The target is the Smr domain of endonuclease MutS2 from Ligilactobacillus salivarius, and the starting design is an 86-residue minibinder that lays two helices against it. All structures and changes in binding described here are computed, not measured.

Target sequence: LDLRGERYENAMVKVDRYIDAAVLAGYNSVTIIHGKGTGALRTGIINYLKQNKAVKNFEFASPNNGGNGATVVYFK

Starting design: GVSRREIEALKREIAALERERDRMRAKIFAVVAKKSAVEAAGRRGSREGRELEREDERRIYALMRKLQEIDRLEERLDRMKAEFAQ

The two are predicted to dock like this:
Amino acid sequence: LDLRGERYENAMVKVDRYIDAAVLAGYNSVTIIHGKGTGALRTGIINYLKQNKAVKNFEFASPNNGGNGATVVYFK
Amino acid sequence: GVSRREIEALKREIAALERERDRMRAKIFAVVAKKSAVEAAGRRGSREGRELEREDERRIYALMRKLQEIDRLEERLDRMKAEFAQ
Repeated sequence: LDLRGERYENAMVKVDRYIDAAVLAGYNSVTIIHGKGTGALRTGIINYLKQNKAVKNFEFASPNNGGNGATVVYFK
Repeated sequence: GVSRREIEALKREIAALERERDRMRAKIFAVVAKKSAVEAAGRRGSREGRELEREDERRIYALMRKLQEIDRLEERLDRMKAEFAQ
């Protein structure tokens, strides 16, 4: 899911929808591309992921795959 | 076996880490505000802008490590609670 250029509130709605859909589809993991920018969206997404009960853990992508501008999410 | 005392000790450790996480998050929001000001002033590539980018990177990775540490302890707490209930 690529959120670069999205307004914060819209991006958070898209993340929530995307995570719900991915869980229902049985995915083991997904990647959310949020970018760096000022860091506001990145931090908001990190907070959302910590609070989501379906999320087992998450980590930044490898340097070659977006680094701290993208987050890989692993489901329970 | 797992005792109630051990469970309560782990709960306290997690709470302390959560307070540290909140402080780390607050500092990150301060960096976000500073980066926004530098960007608005057209100084993104300045020395100040580059220093803020390094600080941002340091702080966001530290937060991620702290979150992972908390997750590991929460999983341990869940296992301990399950053993205690047996």

On binder helix 1, F29 rests on target T43, V32 covers T38, G39 and A40, and K35 hydrogen-bonds to the backbone of target G37. On helix 2, I60, Y61, M64 and L67 lie across a patch that includes target I46, F58 and F60. Binder D56 forms a salt bridge with target R42, while binder D71 and E74 pair with target K50. Each trial edits the current lead, the best design so far, beginning with this one.

Problem 1. Is predicted binding lost, kept or gained with E74→A?

Solution. Predicted binding declines. E74, on helix 2, offers a negative charge to target K50, which alanine cannot do. The missing salt bridge is a plausible cause, but the variant has no reliable pose to confirm it. The starting design remains the current lead.

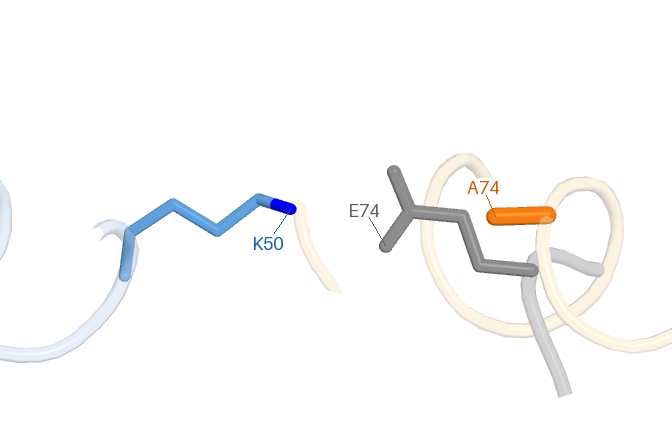
E74→A beside target K50, with the old side chain in gray, the new one in orange and the target residue in blue. These views use one predicted model apiece and draw its polar contacts as dashes; the text follows the consensus of the predictions, so the two can differ.

Problem 2. Claim: K35→T + S36→Q binds better than the current lead. Agree or disagree?

Solution. Disagree; it is predicted to bind worse, and both edits are dropped. On helix 1, K35 reaches the target loop at G37 and T38, while S36 only grazes T38. Threonine may be too short to keep the backbone hydrogen bond, though the variant's placement is uncertain and either edit could be responsible.

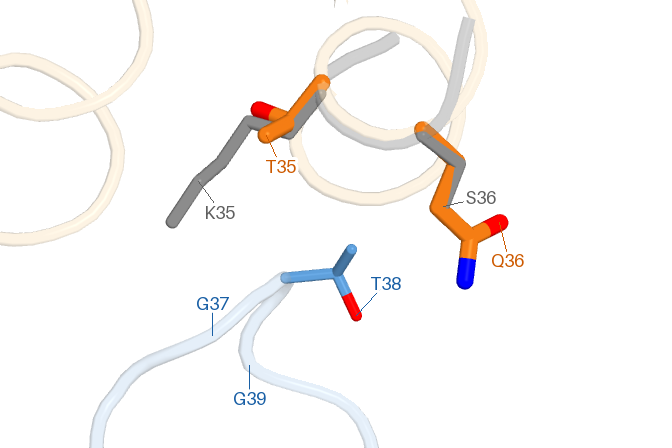
K35→T + S36→Q laid onto the earlier design's pose, with target G37, T38 and G39.

Problem 3. Could R25→L + L67→F boost affinity for the target?

Solution. Yes, the predicted gain is large. On helix 1, R25 hardly meets target N47, whereas leucine settles against it. On helix 2, L67 touches target F58, and phenylalanine extends that contact to I46 and K50. Nearby, binder D22 replaces D71 as a salt-bridge partner of target K50, binder R21 comes against K50, and binder I28 meets target T43. Fuller nonpolar packing probably helps, but the credit cannot be divided between the edits. Both pass into the new current lead.

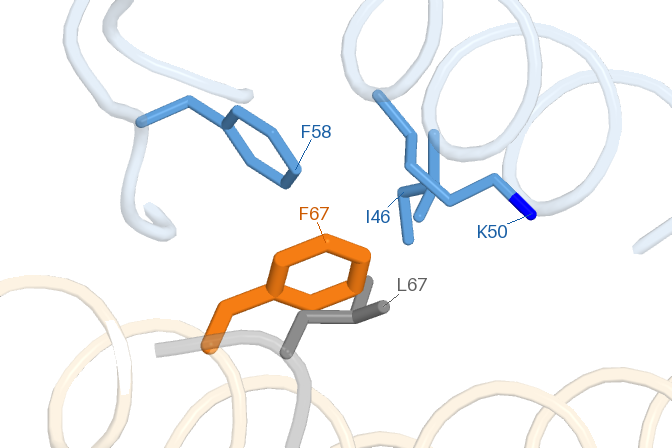
L67→F with target I46, K50 and F58.

Problem 4. With D22→P + M64→L, would the binder hold the target more firmly?

Solution. No, it is modelled to hold about as firmly as before. Proline, which tends to disturb helices, gives up helix 1's salt bridge to target K50. On helix 2, leucine keeps methionine's contacts with target F58 and F60 and trades E59 for I46. Binder R21 moves from target K50 to a hydrogen bond with N47. Gains and losses may cancel, or both may be minor. Neither edit is kept.

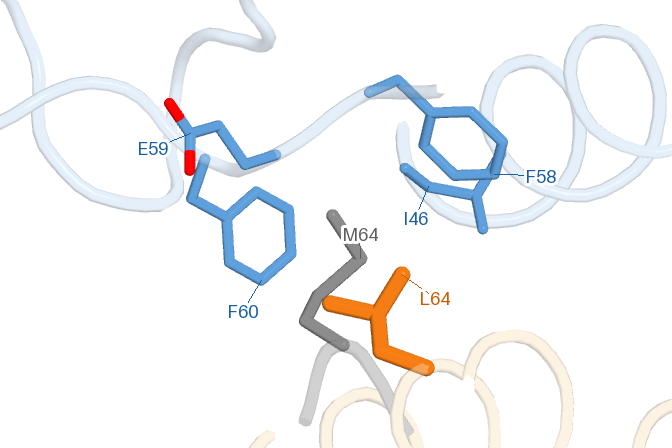
M64→L with target I46, F58, E59 and F60.

Problem 5. Summarise the binding consequence of D71→F.

Solution. Predicted binding is enhanced. In the current lead, D71 on helix 2 forms a salt bridge with target K56 and a hydrogen bond with N57. Phenylalanine gives these up and lies against N57 and F58 on the target strand, while binder E57 gains a hydrogen bond to target N68. Covering the strand with a ring seems to be worth more than polar bonds that compete with water. The edit is carried forward.

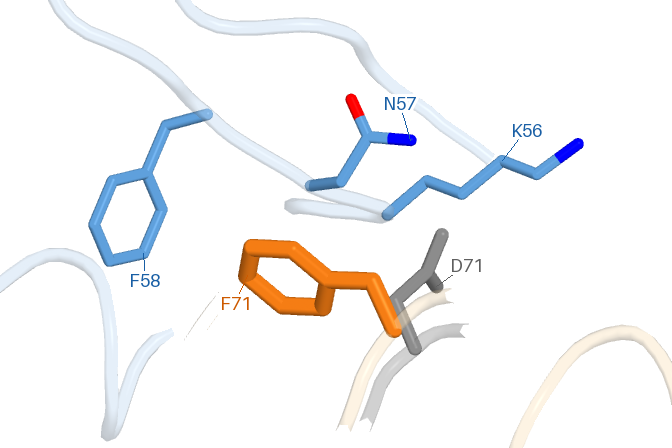
D71→F with target K56, N57 and F58.

Problem 6. Is K35→R predicted to strengthen or weaken binding?

Solution. It is predicted to strengthen it. Like lysine, arginine at this helix 1 position hydrogen-bonds to the backbone of target G37 and T38 and leans on T38. Binder E39 now touches T38 too. Arginine's broad hydrogen-bonding group may fit the loop better, despite sitting near the positive charge of target R42. R35 joins the current lead.

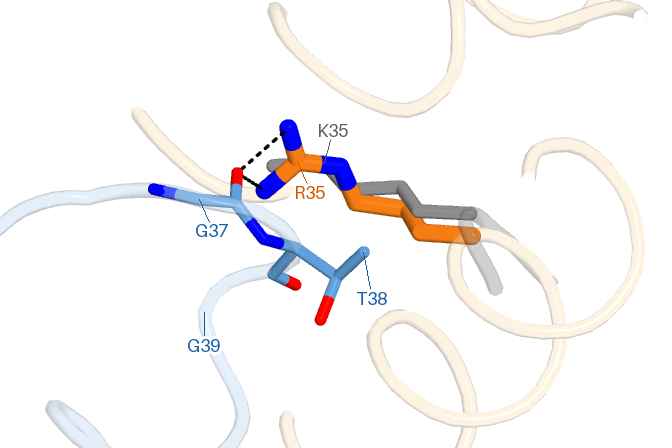
K35→R with target G37, T38 and G39.

Problem 7. Is predicted binding lost, kept or gained with R21→E + V32→A?

Solution. Predicted binding falls sharply, and neither edit is kept. Both sit on helix 1, where R21 lies against target K50 despite their like charges, and V32 covers target G39 and A40. Glutamate might seem a natural partner for K50, while alanine would cover less surface than valine. With no dependable pose for the pair, their effects cannot be separated.

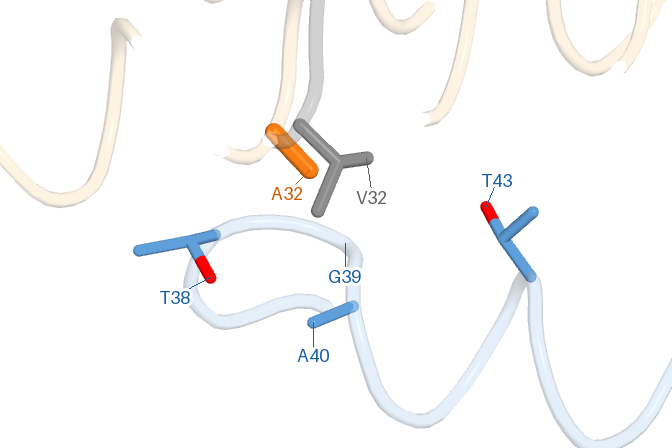
V32→A with target T38, G39, A40 and T43.

Problem 8. Claim: F67→Y binds better than the current lead. Agree or disagree?

Solution. Disagree; its computed binding is far worse. The helix 2 ring still meets target K50 and F58 but leaves I46, and binder F29 loses target N47. Tyrosine adds only a hydroxyl, which probably lacks room or a hydrogen-bond partner in this largely nonpolar site. F67 stays.

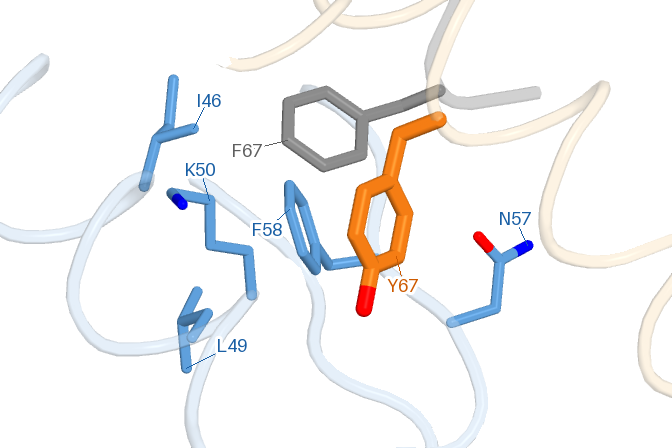
F67→Y with target I46, L49, K50, N57 and F58.

Problem 9. Could F71→E boost affinity for the target?

Solution. No, it is expected to reduce binding. Glutamate touches and hydrogen-bonds to target N57 but lacks the ring's contact with F58, and binder M64 slips off target I46. As with the earlier aspartate, a polar bond appears a poor substitute for aromatic packing here on helix 2. F71 is retained.

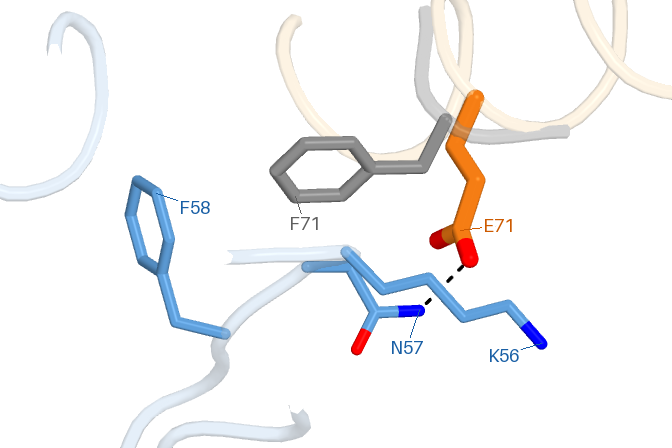
F71→E with target K56, N57 and F58.

Problem 10. With I28→Y, would the binder hold the target more firmly?

Solution. No, the modelled hold is much less firm. I28 on helix 1 rests on target T43; tyrosine instead reaches G39 and hydrogen-bonds to R42, and the whole binder shifts. Binder F29 gains target G39 and A40, but L25 slides from target N47 to T43, and R21 and D22 lose their packing and salt bridge with target K50. The larger side chain seems to push the helix out of place. The edit is dropped.

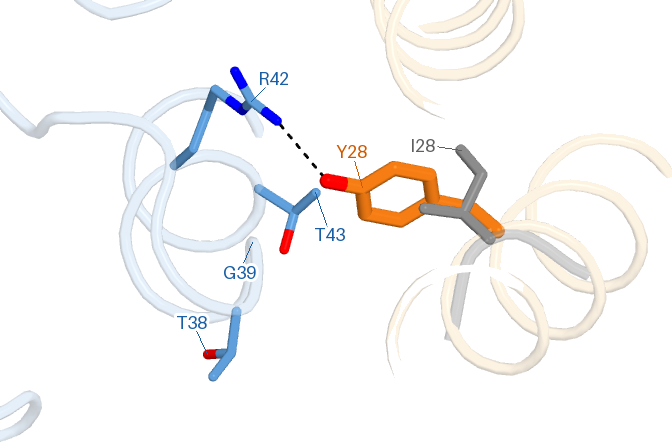
I28→Y, with the old binder laid onto the new pose, beside target T38, G39, R42 and T43.

Problem 11. Summarise the binding consequence of L25→F.

Solution. Predicted binding is reduced. Leucine on helix 1 lies against target N47 and K50. Phenylalanine keeps N47 and adds T43 and I46, but leaves K50, and binder F29 loses target N47. The ring may crowd its neighbour on the helix, so reaching more of the target need not mean a better fit. L25 stays.

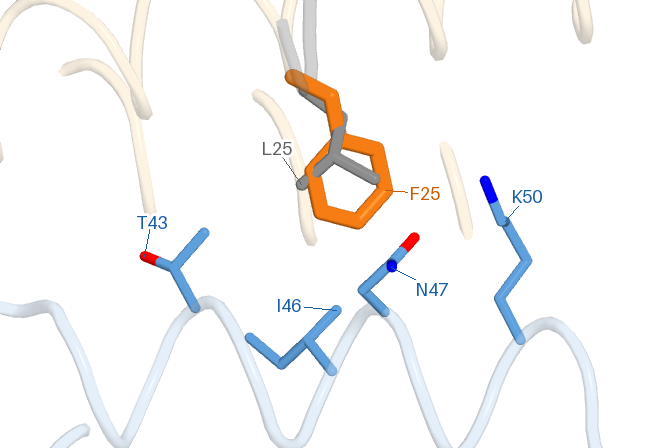
L25→F with target T43, I46, N47 and K50.

Problem 12. Is I60→Y predicted to strengthen or weaken binding?

Solution. It is predicted to weaken it greatly. On helix 2, both side chains touch target R42, I46 and F60, so the contacts do not explain the drop. One possibility is that a bulky ring with a polar tip sits badly in a space suited to a compact hydrocarbon. The current lead is unchanged.

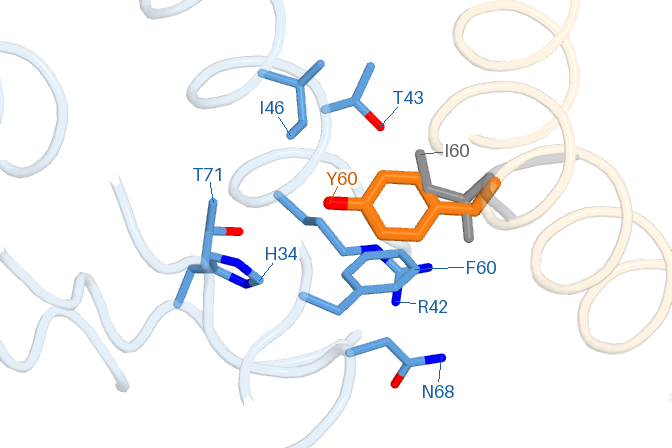
Binder edit I60→Y amid target residues including R42, T43, I46 and F60.

Problem 13. Is predicted binding lost, kept or gained with F71→T?

Solution. Predicted binding declines. Threonine still touches target N57 but not F58, and its helix 2 neighbour Q68 loses a hydrogen bond to the F58 backbone. Aspartate, glutamate and threonine all miss F58 from this position, which suggests that reaching it is phenylalanine's advantage. F71 remains.

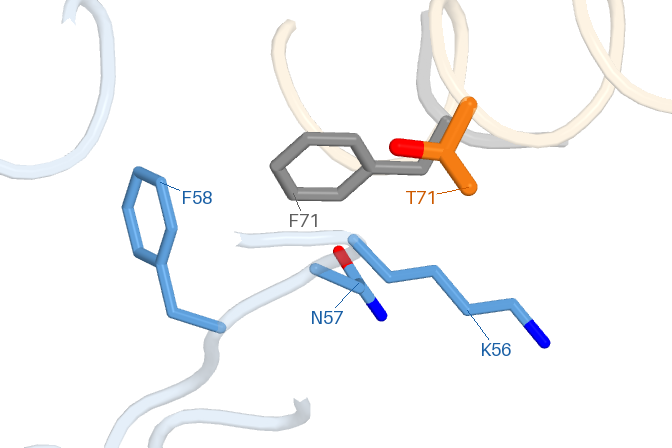
F71→T with target K56, N57 and F58.

Problem 14. Claim: I60→K binds better than the current lead. Agree or disagree?

Solution. Disagree; it is expected to bind far worse, and I60 is kept. No trustworthy pose emerges, but in isoleucine's place on helix 2, lysine would put a positive charge beside target R42 and against nonpolar I46 and F60. Together with the tyrosine result, this points to a need for a compact, nonpolar side chain.

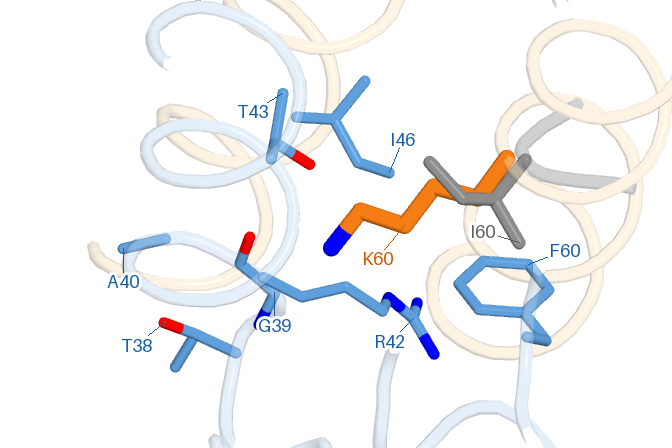
Binder edit I60→K laid onto the earlier design's pose, near target residues including R42, T43, I46 and F60.

Problem 15. Could V32→M boost affinity for the target?

Solution. No, computed binding drops steeply. Methionine keeps valine's contacts with target G39 and A40 and adds T43, but binder I28 loses T43, and binder L25 and F29 lose target N47. Glycine and alanine allow a close approach, so the longer side chain probably props helix 1 away from the target. V32 stays.

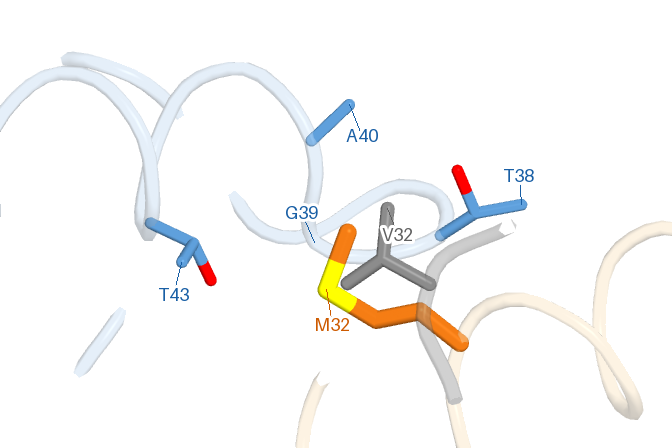
V32→M with target T38, G39, A40 and T43.

Problem 16. With R21→Q + M64→D, would the binder hold the target more firmly?

Solution. No, it is predicted to hold far less firmly, and neither edit is kept. R21 on helix 1 lies along target K50, and M64 on helix 2 spans target I46, F58, E59 and F60. Aspartate would bring a negative charge onto that mostly nonpolar patch, next to acidic E59. This is a plausible cause, but the variant cannot be placed reliably and the glutamine may also contribute.

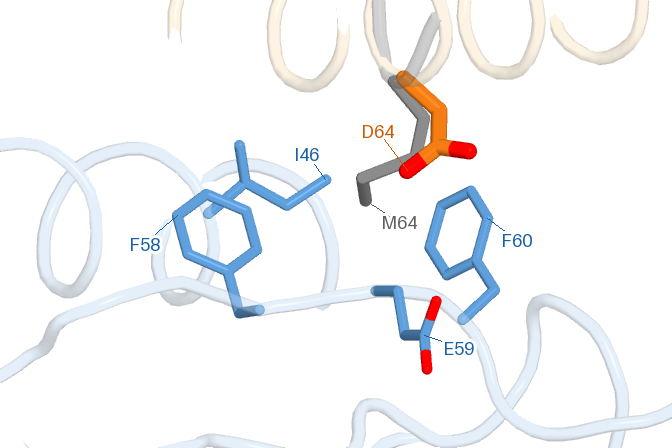
M64→D with target I46, F58, E59 and F60.

Problem 17. Summarise the binding consequence of R35→T + E39→K.

Solution. Modelled binding is reduced. On helix 1, threonine still touches target T38 but lacks arginine's hydrogen bonds to the G37 and T38 backbone. Lysine only brushes T38, where E39 had rested against it. A looser grip on the loop would also fit the earlier threonine variant, though neither trial isolates position 35. The current lead stands.

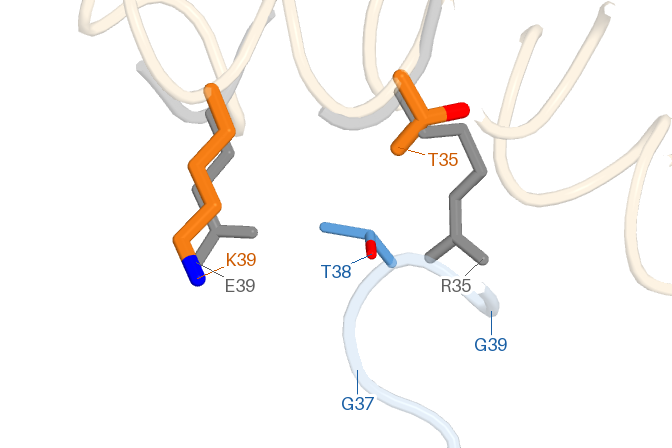
R35→T + E39→K with target G37, T38 and G39.

The best design overall carries R25→L + K35→R + L67→F + D71→F. It is predicted to bind far better than the start, and its interface is modelled with confidence.

Final design: GVSRREIEALKREIAALERERDRMLAKIFAVVAKRSAVEAAGRRGSREGRELEREDERRIYALMRKFQEIFRLEERLDRMKAEFAQ

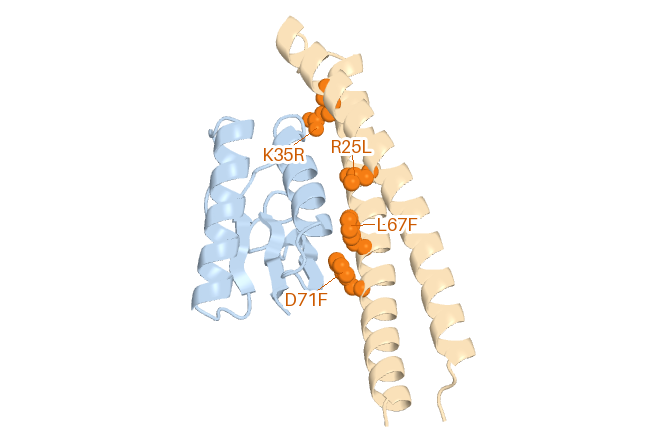
The whole final complex, with the target in pale blue, the binder in pale orange and the side chains that differ from the start as orange spheres.

Against this target, the predictions favor a nonpolar stripe on binder helix 2 covering target I46, F58 and F60. That means a compact isoleucine at binder position 60, methionine or possibly leucine at 64, and phenylalanine at 67 and 71. Around the stripe, binder D56 and E57 pair with target R42, and binder Y61 and Q68 add hydrogen bonds, though no trial edits these.

On helix 1, the predictions favor modest aliphatic side chains, L25, I28 and V32, lying close to the target from G39 to K50, with arginine at binder position 35 bonding to the backbone of the target loop. They count against extra bulk at binder positions 25, 28 and 32, tyrosine at 60 or 67, charge at 60 and probably 64, and acidic or small polar side chains at 71.